# Mutating a minibinder against a bacterial cyclic nucleotide-binding domain-containing protein

The target was a bacterial cyclic nucleotide-binding domain-containing protein.

Target sequence: MLSVRKILILKKVPLFKDMTADALSILSSIAEEKVFGKSNQVFEKGDQGSSLYIIIDGSIRIHDAYDVQKASKTLAILKEGDFFGELSILGNESRSASATAVDDSVLLEIGQEPFHRMLMENFDLSKNLISTLADRIRQLTNKLQD

Starting minibinder: MDERSFSRIIRVLERISRAIDAVEYRLQRFPKEDGEDLAGIIQERVEELEAAVDQADDPEDFIARAQAVVDALLDDVDRHADRR

Predicted structure:
């Protein structure tokens, strides 16, 4: 994938909002393209995670591997521009859910160590990540009030 | 930012991750009726966390504020579970 195309895609991801062109360029250089066929598993709940993923094409189902009444409960369906897998690389070293491609999907993978370096060098990224996680908590609590 | 500030930010993010897991766990285990109390508590803490992000010009001040909010959030979630 061309570096300019990666930068344009990453620029649209809310997590990277307001990052400088230099920061986006570094991010583009550390991100690796990964392809997953329909129904292929990206990772399983309980795995040690060392990467986060950004969806650039296709869709990913986040699901529970443990549900006695249902083999796999869907927690979310993520699409282009969404990211996942960040929680396990921030401090919770095991994956909290499974991730499986719904359609043929193209992801950008960012390793834990380069991502931590980006966080250390870019306070805006830390703020964006905390804001995104706070919004996830709000969305979960909105389900409680519906 | 320096290594000390970075380590503290990672800790804040880790604790937010634990709070998300705790909330998700309770959503699967508790009736919707009990969840309304928890939702109100959590919404207030989320607003505090968002305010800390909006006000942050100084990484150290931001870290201290965010950590205090997240610690309070985890305590609130734990106490809600104990009262069940």
């Amino acid at each position: 994938m061309l570096s300019v195309r990666k930068i344009l895609i990453l620029k649209k991801v809310p997590l990277f909002k307001d990052m400088t062109a230099d920061a986006l360029s570094i991010l583009s250089s550390i991100a690796e393209e990964k392809v997953f066929g329909k129904s292929n598993q990206v990772f399983e709940k309980g795995d040690q995670g060392s990467s986060l993923y950004i969806i650039i094409d296709g869709s990913i189902r986040i699901h529970d591997a443990y549900d006695v009444q249902k083999a796999s409960k869907t927690l979310a369906i993520l699409k282009e521009g969404d990211f996942f897998g960040e929680l396990s690389i921030l401090g919770n070293e095991s994956r909290s859910a499974s991730a499986t491609a719904v359609d043929d999907s193209v992801l950008l993978e960012i390793g834990q160590e380069p991502f931590h370096r980006m966080l250390m060098e870019n306070f805006d990224l830390s703020k964006n990540l905390i804001s995104t996680l706070a919004d996830r908590i709000r969305q979960l609590t909105n389900k409680l009030q519906d | 930012m320096d290594e000390r500030s970075f380590s503290r930010i990672i800790r804040v993010l880790e604790r937010i991750s634990r709070a998300i897991d705790a909330v998700e766990y309770r959503l699967q285990r508790f009736p919707k009726e009990d969840g309304e109390d928890l939702a109100g508590i959590i919404q207030e803490r989320v607003e505090e966390l968002e305010a800390a992000v909006d006000q942050a010009d100084d990484p150290e001040d931001f870290i201290a504020r965010a950590q205090a909010v997240v610690d309070a959030l985890l305590d609130d979630v734990d106490r809600h579970a104990d009262r069940r």

All structures and binding effects described here were computed, not measured.

## I42F and L49A

The first variant changed the binder's helix 2, where I42 lay against target T141 and L49 against target I130. After I42F and L49A, predicted affinity was far lower, and the starting design remained the reference. No reliable pose emerged to explain why. A ring at 42 may have crowded the interface, or alanine at 49 left a cavity.

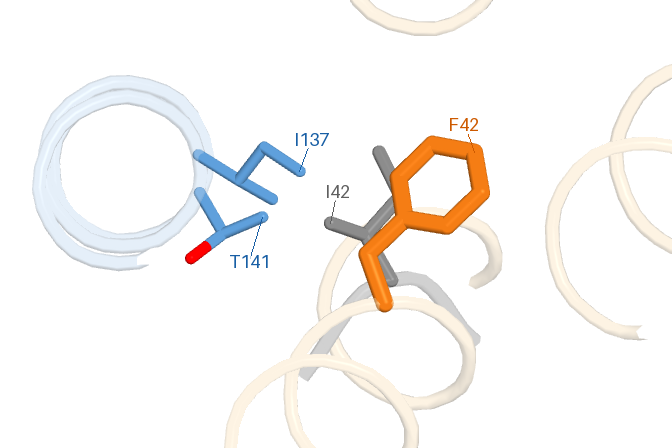
I42F beside target I137 and T141, with the old side chain gray, the new one orange and target residues blue. Throughout, dashed lines are the polar contacts of just the one model drawn; the description keeps to bonds found in a majority of the models.

## I20V and Q43R

In binder helix 1, I20 met target L133 and I137; in helix 2, Q43 only grazed target Q145. Carrying I20V and Q43R, the binder was predicted to bind better and became the reference. V20 kept its partners and added target R136, while R43 reached target T141. A smaller side chain may have let helix 1 settle closer, but arginine's reach could equally have helped.

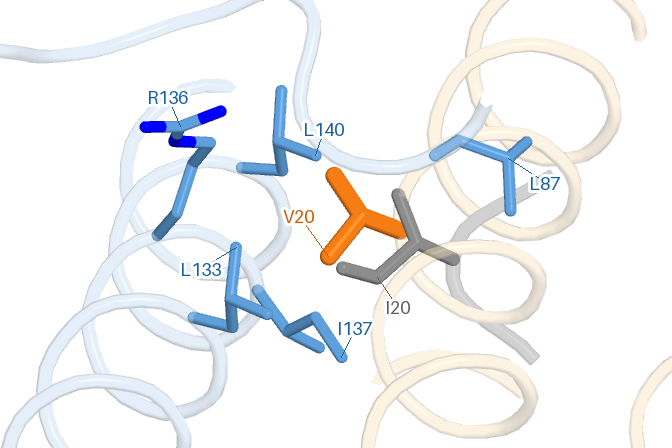
I20V among target L87, L133, R136, I137 and L140.

## F6V and V20I

Early in binder helix 1, F6 rested on target H116, L119 and M120; V20 met target L133, R136 and I137. For modelled binding, F6V with V20I was detrimental, and the pair was dropped. I20 kept valine's partners, whereas V6 lost target H116. That suggested the missing ring mattered, although the reversion may also have cost something.

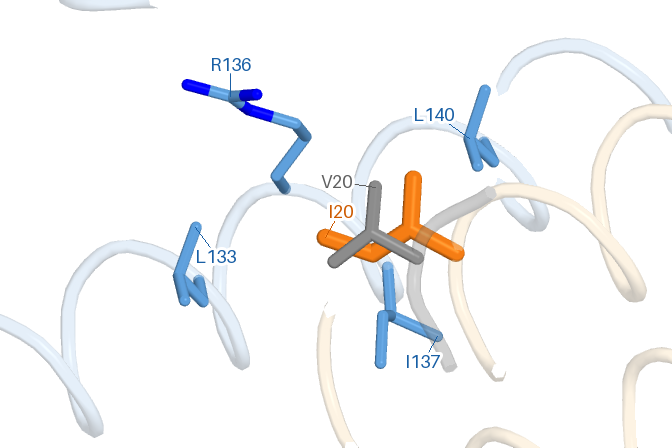
V20I with target L133, R136, I137 and L140.

## M1F and D58F

Binder M1 touched target M120 and F123 and shared a backbone hydrogen bond with M120. Binder loop residue D58 brushed F123. The M1F/D58F form performed worse than the reference in prediction and was discarded. F1 kept the packing but lost the hydrogen bond, and F58 stayed peripheral, so the rings apparently buried too little to compensate.

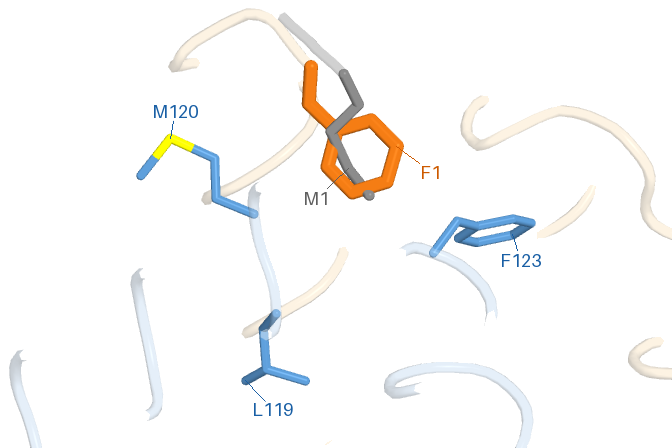
M1F near target L119, M120 and F123.

## F6V and E14R

Binder F6 covered the target's H116 patch, while E14 lay on target L90 and G91, near the like-charged target E93. As for the F6V/E14R variant, it was predicted to bind worse and was not kept. R14 removed the repulsion and hydrogen-bonded to the L90 backbone, but V6 lost H116 and binder L13 left target L119. Poorer packing probably outweighed any electrostatic benefit.

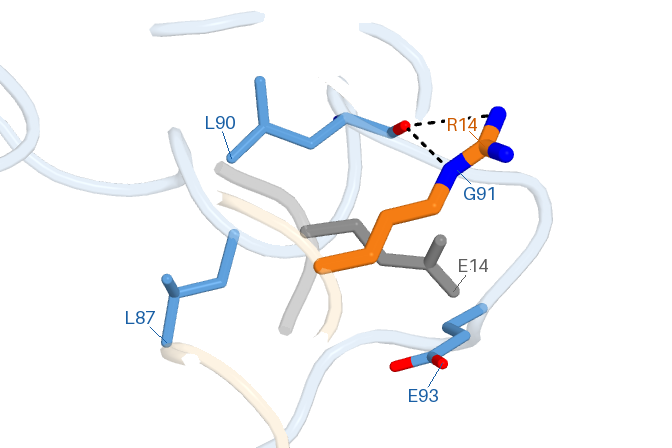
E14R with target L87, L90, G91 and E93.

## R18I and D21L

Midway along binder helix 1, R18 skimmed target L87 and E93, and D21 hydrogen-bonded to target S96. With R18I and D21L, the complex was expected to form more readily, and this became the reference. I18 packed against L87, while L21 gave up the hydrogen bond and made only glancing contacts. Binder E24 gained target L75, and binder Y25 hydrogen-bonded to target D64. Nonpolar side chains plausibly suited this leucine-bearing surface better than charges, though neither mutation was tested alone.

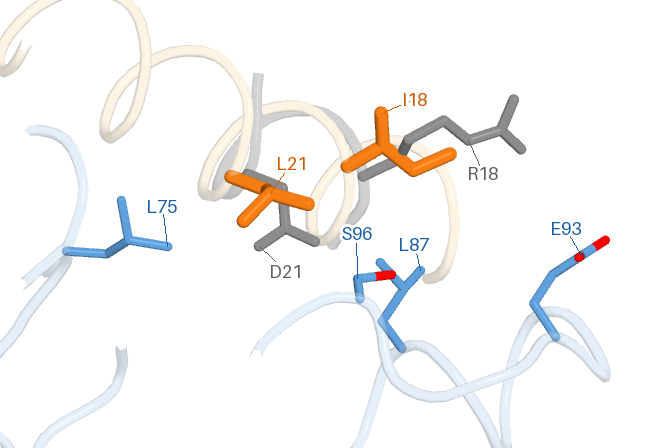
R18I and D21L facing target L75, L87, E93 and S96.

## F6V and E47N

Binder F6 lay on target H116, L119 and M120; E47, in helix 2, had no steady partner. After F6V and E47N, computed affinity was lower, and the reference stood. N47 hydrogen-bonded to target R138, but V6 held only M120. Binder I10 picked up H116 and L119, apparently without making up for the ring.

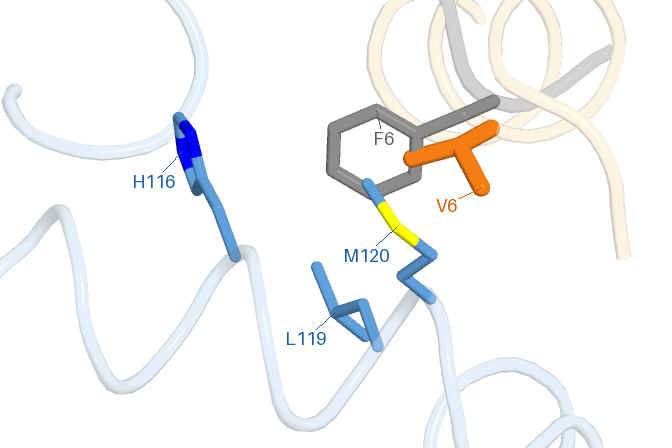
F6V against target H116, L119 and M120.

## F6V and E50Q

Binder F6 occupied the same patch, and E50, in helix 2, formed a salt bridge with target R138 near the acidic target D135. Carrying F6V and E50Q, the binder was modelled as binding worse, so neither was retained. Q50 hydrogen-bonded to target S131 and D135, and binder E47 took over the salt bridge. With that exchange looking reasonable, the likelier fault was V6, which touched only target M120.

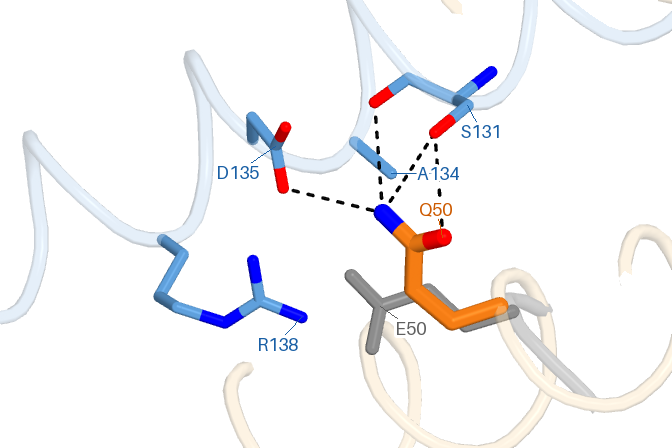
E50Q with target S131, A134, D135 and R138.

## Q28M and V46A

Late in binder helix 1, Q28 hydrogen-bonded to the backbone of target T74; in helix 2, V46 nestled among target A134, I137 and R138. For predicted binding, Q28M with V46A was detrimental, and both were dropped. M28 traded the hydrogen bond for packing against target K73 and L75, while A46 reached only A134. Either the lost bond or the underfilled site could have been responsible.

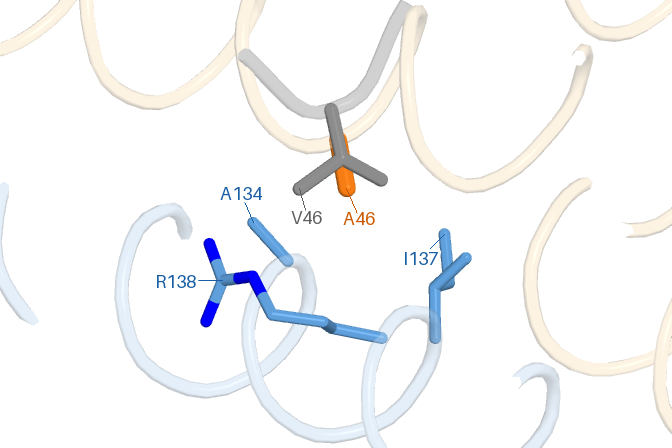
V46A beside target A134, I137 and R138.

## Y25E and E36D

Binder Y25, in helix 1, touched target L75 and hydrogen-bonded to target D64; E36, in helix 2, had no lasting contact. The Y25E/E36D form performed about on a par with the reference in prediction and did not replace it. E25 disengaged, D36 grazed target Q145, and binder Q28 gained target K73. The tyrosine's contacts seemed dispensable or easily offset.

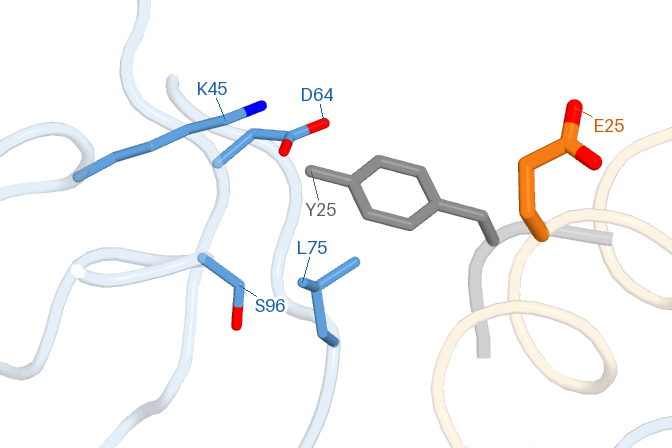
Y25E near target K45, D64, L75 and S96.

## E14T and V53Y

Binder E14 lay on target L90 and G91. In binder helix 2, V53 touched target K127 and I130, its backbone hydrogen-bonding to K127. The E14T/V53Y variant, for its part, was predicted to bind worse and was set aside. T14 made only light contacts, and Y53 hydrogen-bonded to target S131 but lost I130 and the K127 bond. Threonine may have been too short, or tyrosine too bulky.

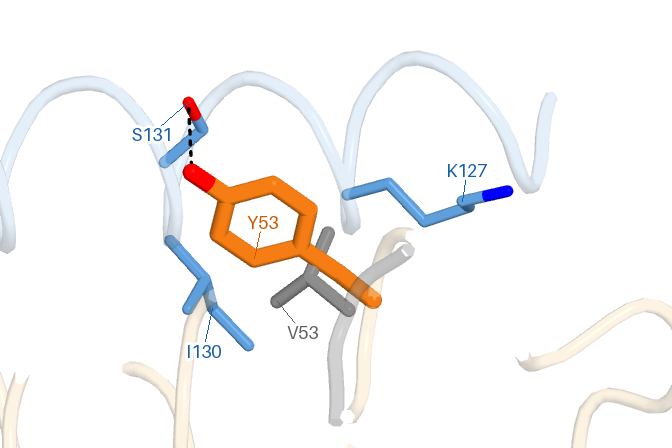
V53Y with target K127, I130 and S131.

## F62L and A66V

In binder helix 3, F62 touched target F123, K127 and I130, while A66 had no steady target partner. With F62L and A66V, the complex was expected to form more readily, giving a new reference. L62 kept F123 and I130, V66 stayed off the target, and distant binder K32 hydrogen-bonded to the backbone of target D146. The local contacts did not explain the gain; better packing between the binder's helices was one possibility.

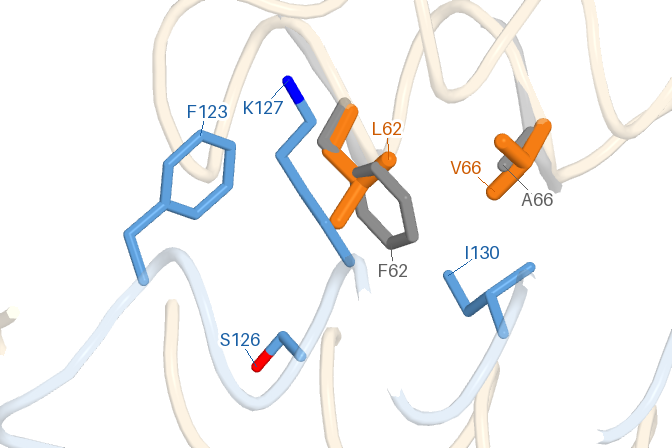
F62L and A66V near target F123, S126, K127 and I130.

## E24D and P59Q

Binder E24, in helix 1, spanned target L75 and L140, and P59, opening helix 3, rested on target F123. After E24D and P59Q, predicted affinity was lower, and the reference held. The shorter D24 lost L75. Q59 hydrogen-bonded to target S126 and the backbones of target L119 and M120, but binder M1 lost its backbone bond and binder F6 left target H116 and L119. The new bonds may have displaced more valuable contacts.

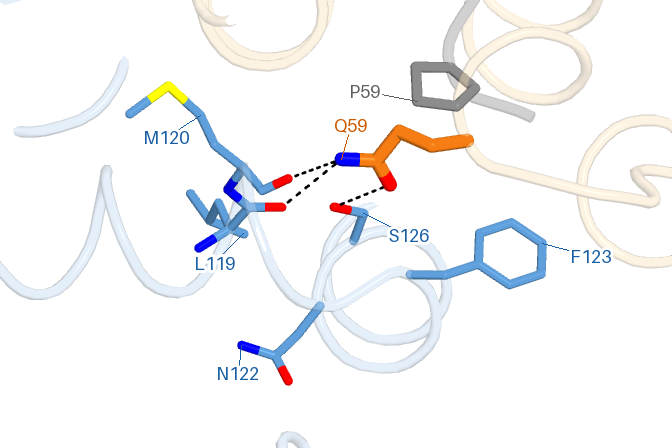
P59Q among target L119, M120, N122, F123 and S126.

## L21Q and Y25N

In this reference, binder L21 only brushed target L75, L87 and S96, and Y25 grazed target D64. Carrying L21Q and Y25N, the binder was computed to bind worse, and the pair was rejected. Q21 skimmed only S96, N25 disengaged, and binder S17 and I18 lost their packing against target E86 and L87, respectively. Since losing the tyrosine had been tolerated before, I suspected that L21 helped seat its neighbours.

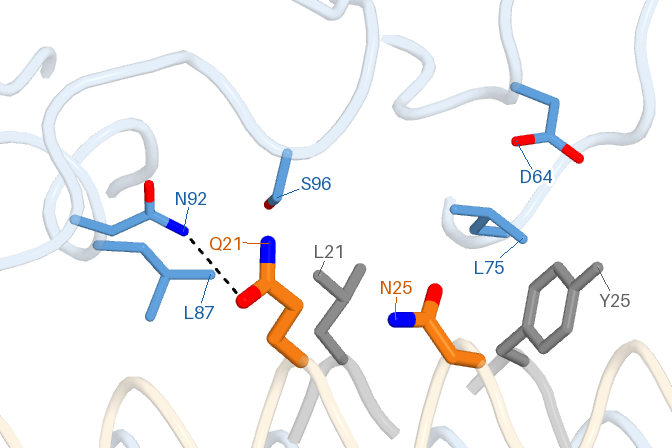
L21Q and Y25N with target D64, L75, L87, N92 and S96.

## E14K and R43Y

Binder E14 touched target L90 and G91, while R43 lay along target T141 and Q145, hydrogen-bonding to T141. For modelled binding, E14K with R43Y was roughly neutral, and the reference was unchanged. K14 formed a salt bridge with target E93 but left L90; Y43 hydrogen-bonded to target N142 and Q145. Binder V23 and L49 lost target I137 and I130, respectively, so polar gains and packing losses perhaps cancelled.

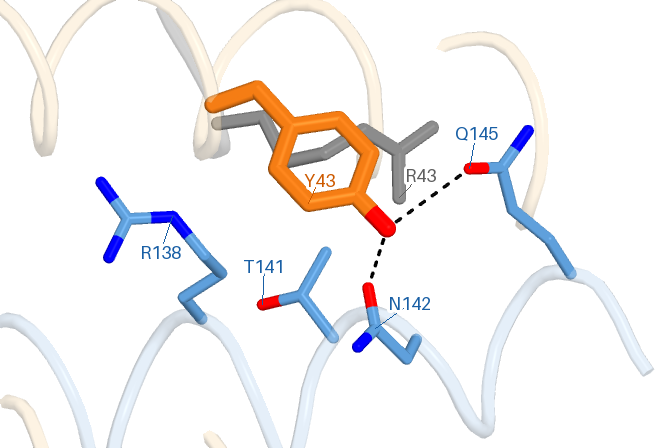
R43Y beside target R138, T141, N142 and Q145.

## F6V and E50Q in the L62/V66 background

Binder F6 still covered target H116, L119 and M120, and E50 still paired with target R138. Here the F6V/E50Q form performed worse than the reference in prediction and was again dropped. Q50 bonded to target S131 and D135, and binder E47 inherited the salt bridge. V6 lost H116 and binder L13 lost L119, again suggesting a packing defect.

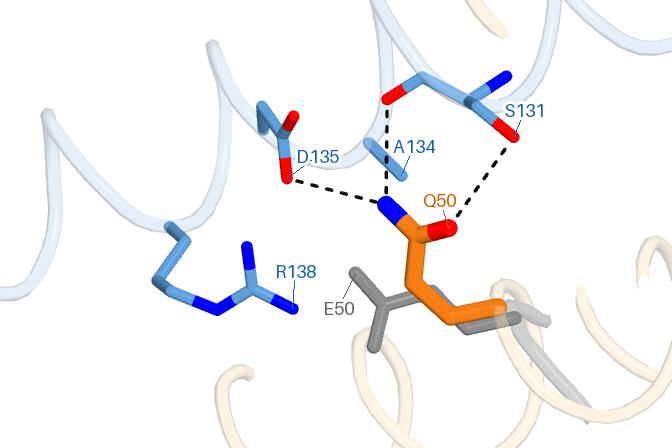
E50Q near target S131, A134, D135 and R138.

## F6M and L27I

At opposite ends of binder helix 1, F6 met the target's H116 patch and L27 met target L140, T141 and L144. As for the F6M/L27I variant, it was predicted to bind worse and went no further. M6 missed H116, I27 missed T141, and binder K32 lost its bond to target D146. Both mutations preserved hydrophobicity, so shape probably mattered at one or both sites.

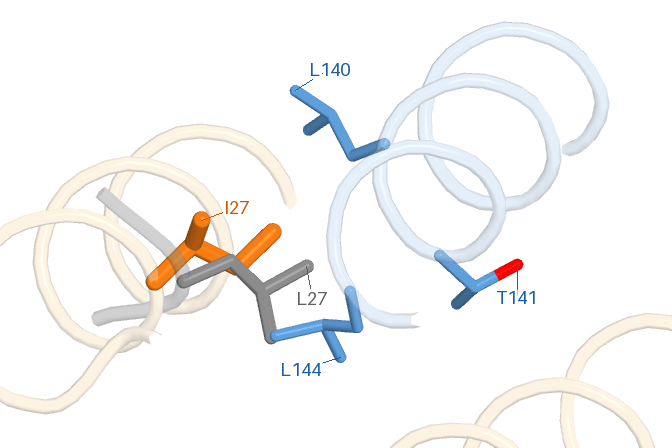
L27I with target L140, T141 and L144.

## F6V and E24D

Binder F6 touched target H116, L119 and M120, and E24 bridged target L75 and L140. With F6V and E24D, the complex was expected to form far less readily, and both were discarded. V6 kept only M120 and D24 only L140. Between them, binder S17 and I18 lost target E86 and L87. Shortening side chains toward both ends may have loosened the whole helix.

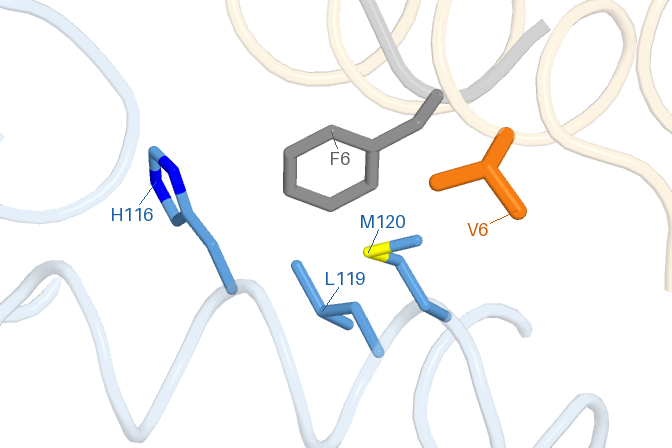
F6V beside target H116, L119 and M120.

## The final design and what the target wants

The best design carried R18I, I20V, D21L, Q43R, F62L and A66V. It was predicted to bind far better than the start, with a confidently modelled interface.

Final sequence: MDERSFSRIIRVLERISIAVLAVEYRLQRFPKEDGEDLAGIIRERVEELEAAVDQADDPEDLIARVQAVVDALLDDVDRHADRR

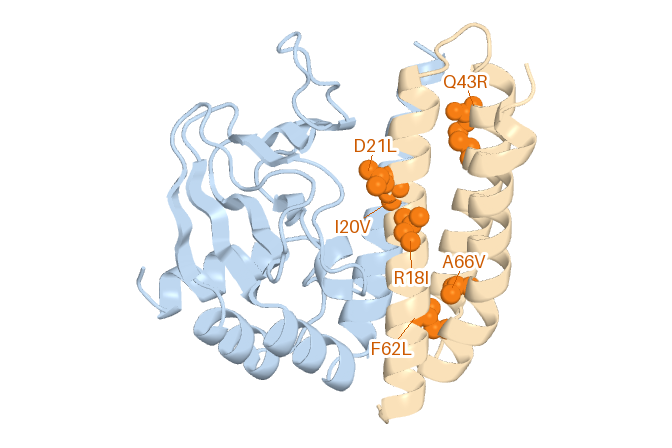
The final complex, with the target pale blue, the binder pale orange and side chains that differ from the start as orange spheres.

The predictions favored a broad, largely nonpolar face laid along the target's helical stretch from H116 to Q145. On the binder, F6, L13, I16, V20, V23 and L27 carried it in helix 1, I42, V46, L49 and V53 in helix 2, and P59 and L62 in helix 3. Phenylalanine at 6 had the most consistent support: every variant replacing it lost that position's contact with target H116 and fared worse.

Because mutations came in pairs, the other preferences were more tentative. The predictions favored aliphatic side chains at binder positions 18 and 21 near target L87, valine at 20, leucine at 62 with valine at 66, glutamate's length at 24, and a large hydrogen-bonding residue at 43. They disfavored variants that shrank 46 or 49, put aromatic rings at 42 or 53, or lost the backbone hydrogen bond at position 1. New polar contacts brought no predicted gain when existing hydrophobic packing was lost along with them.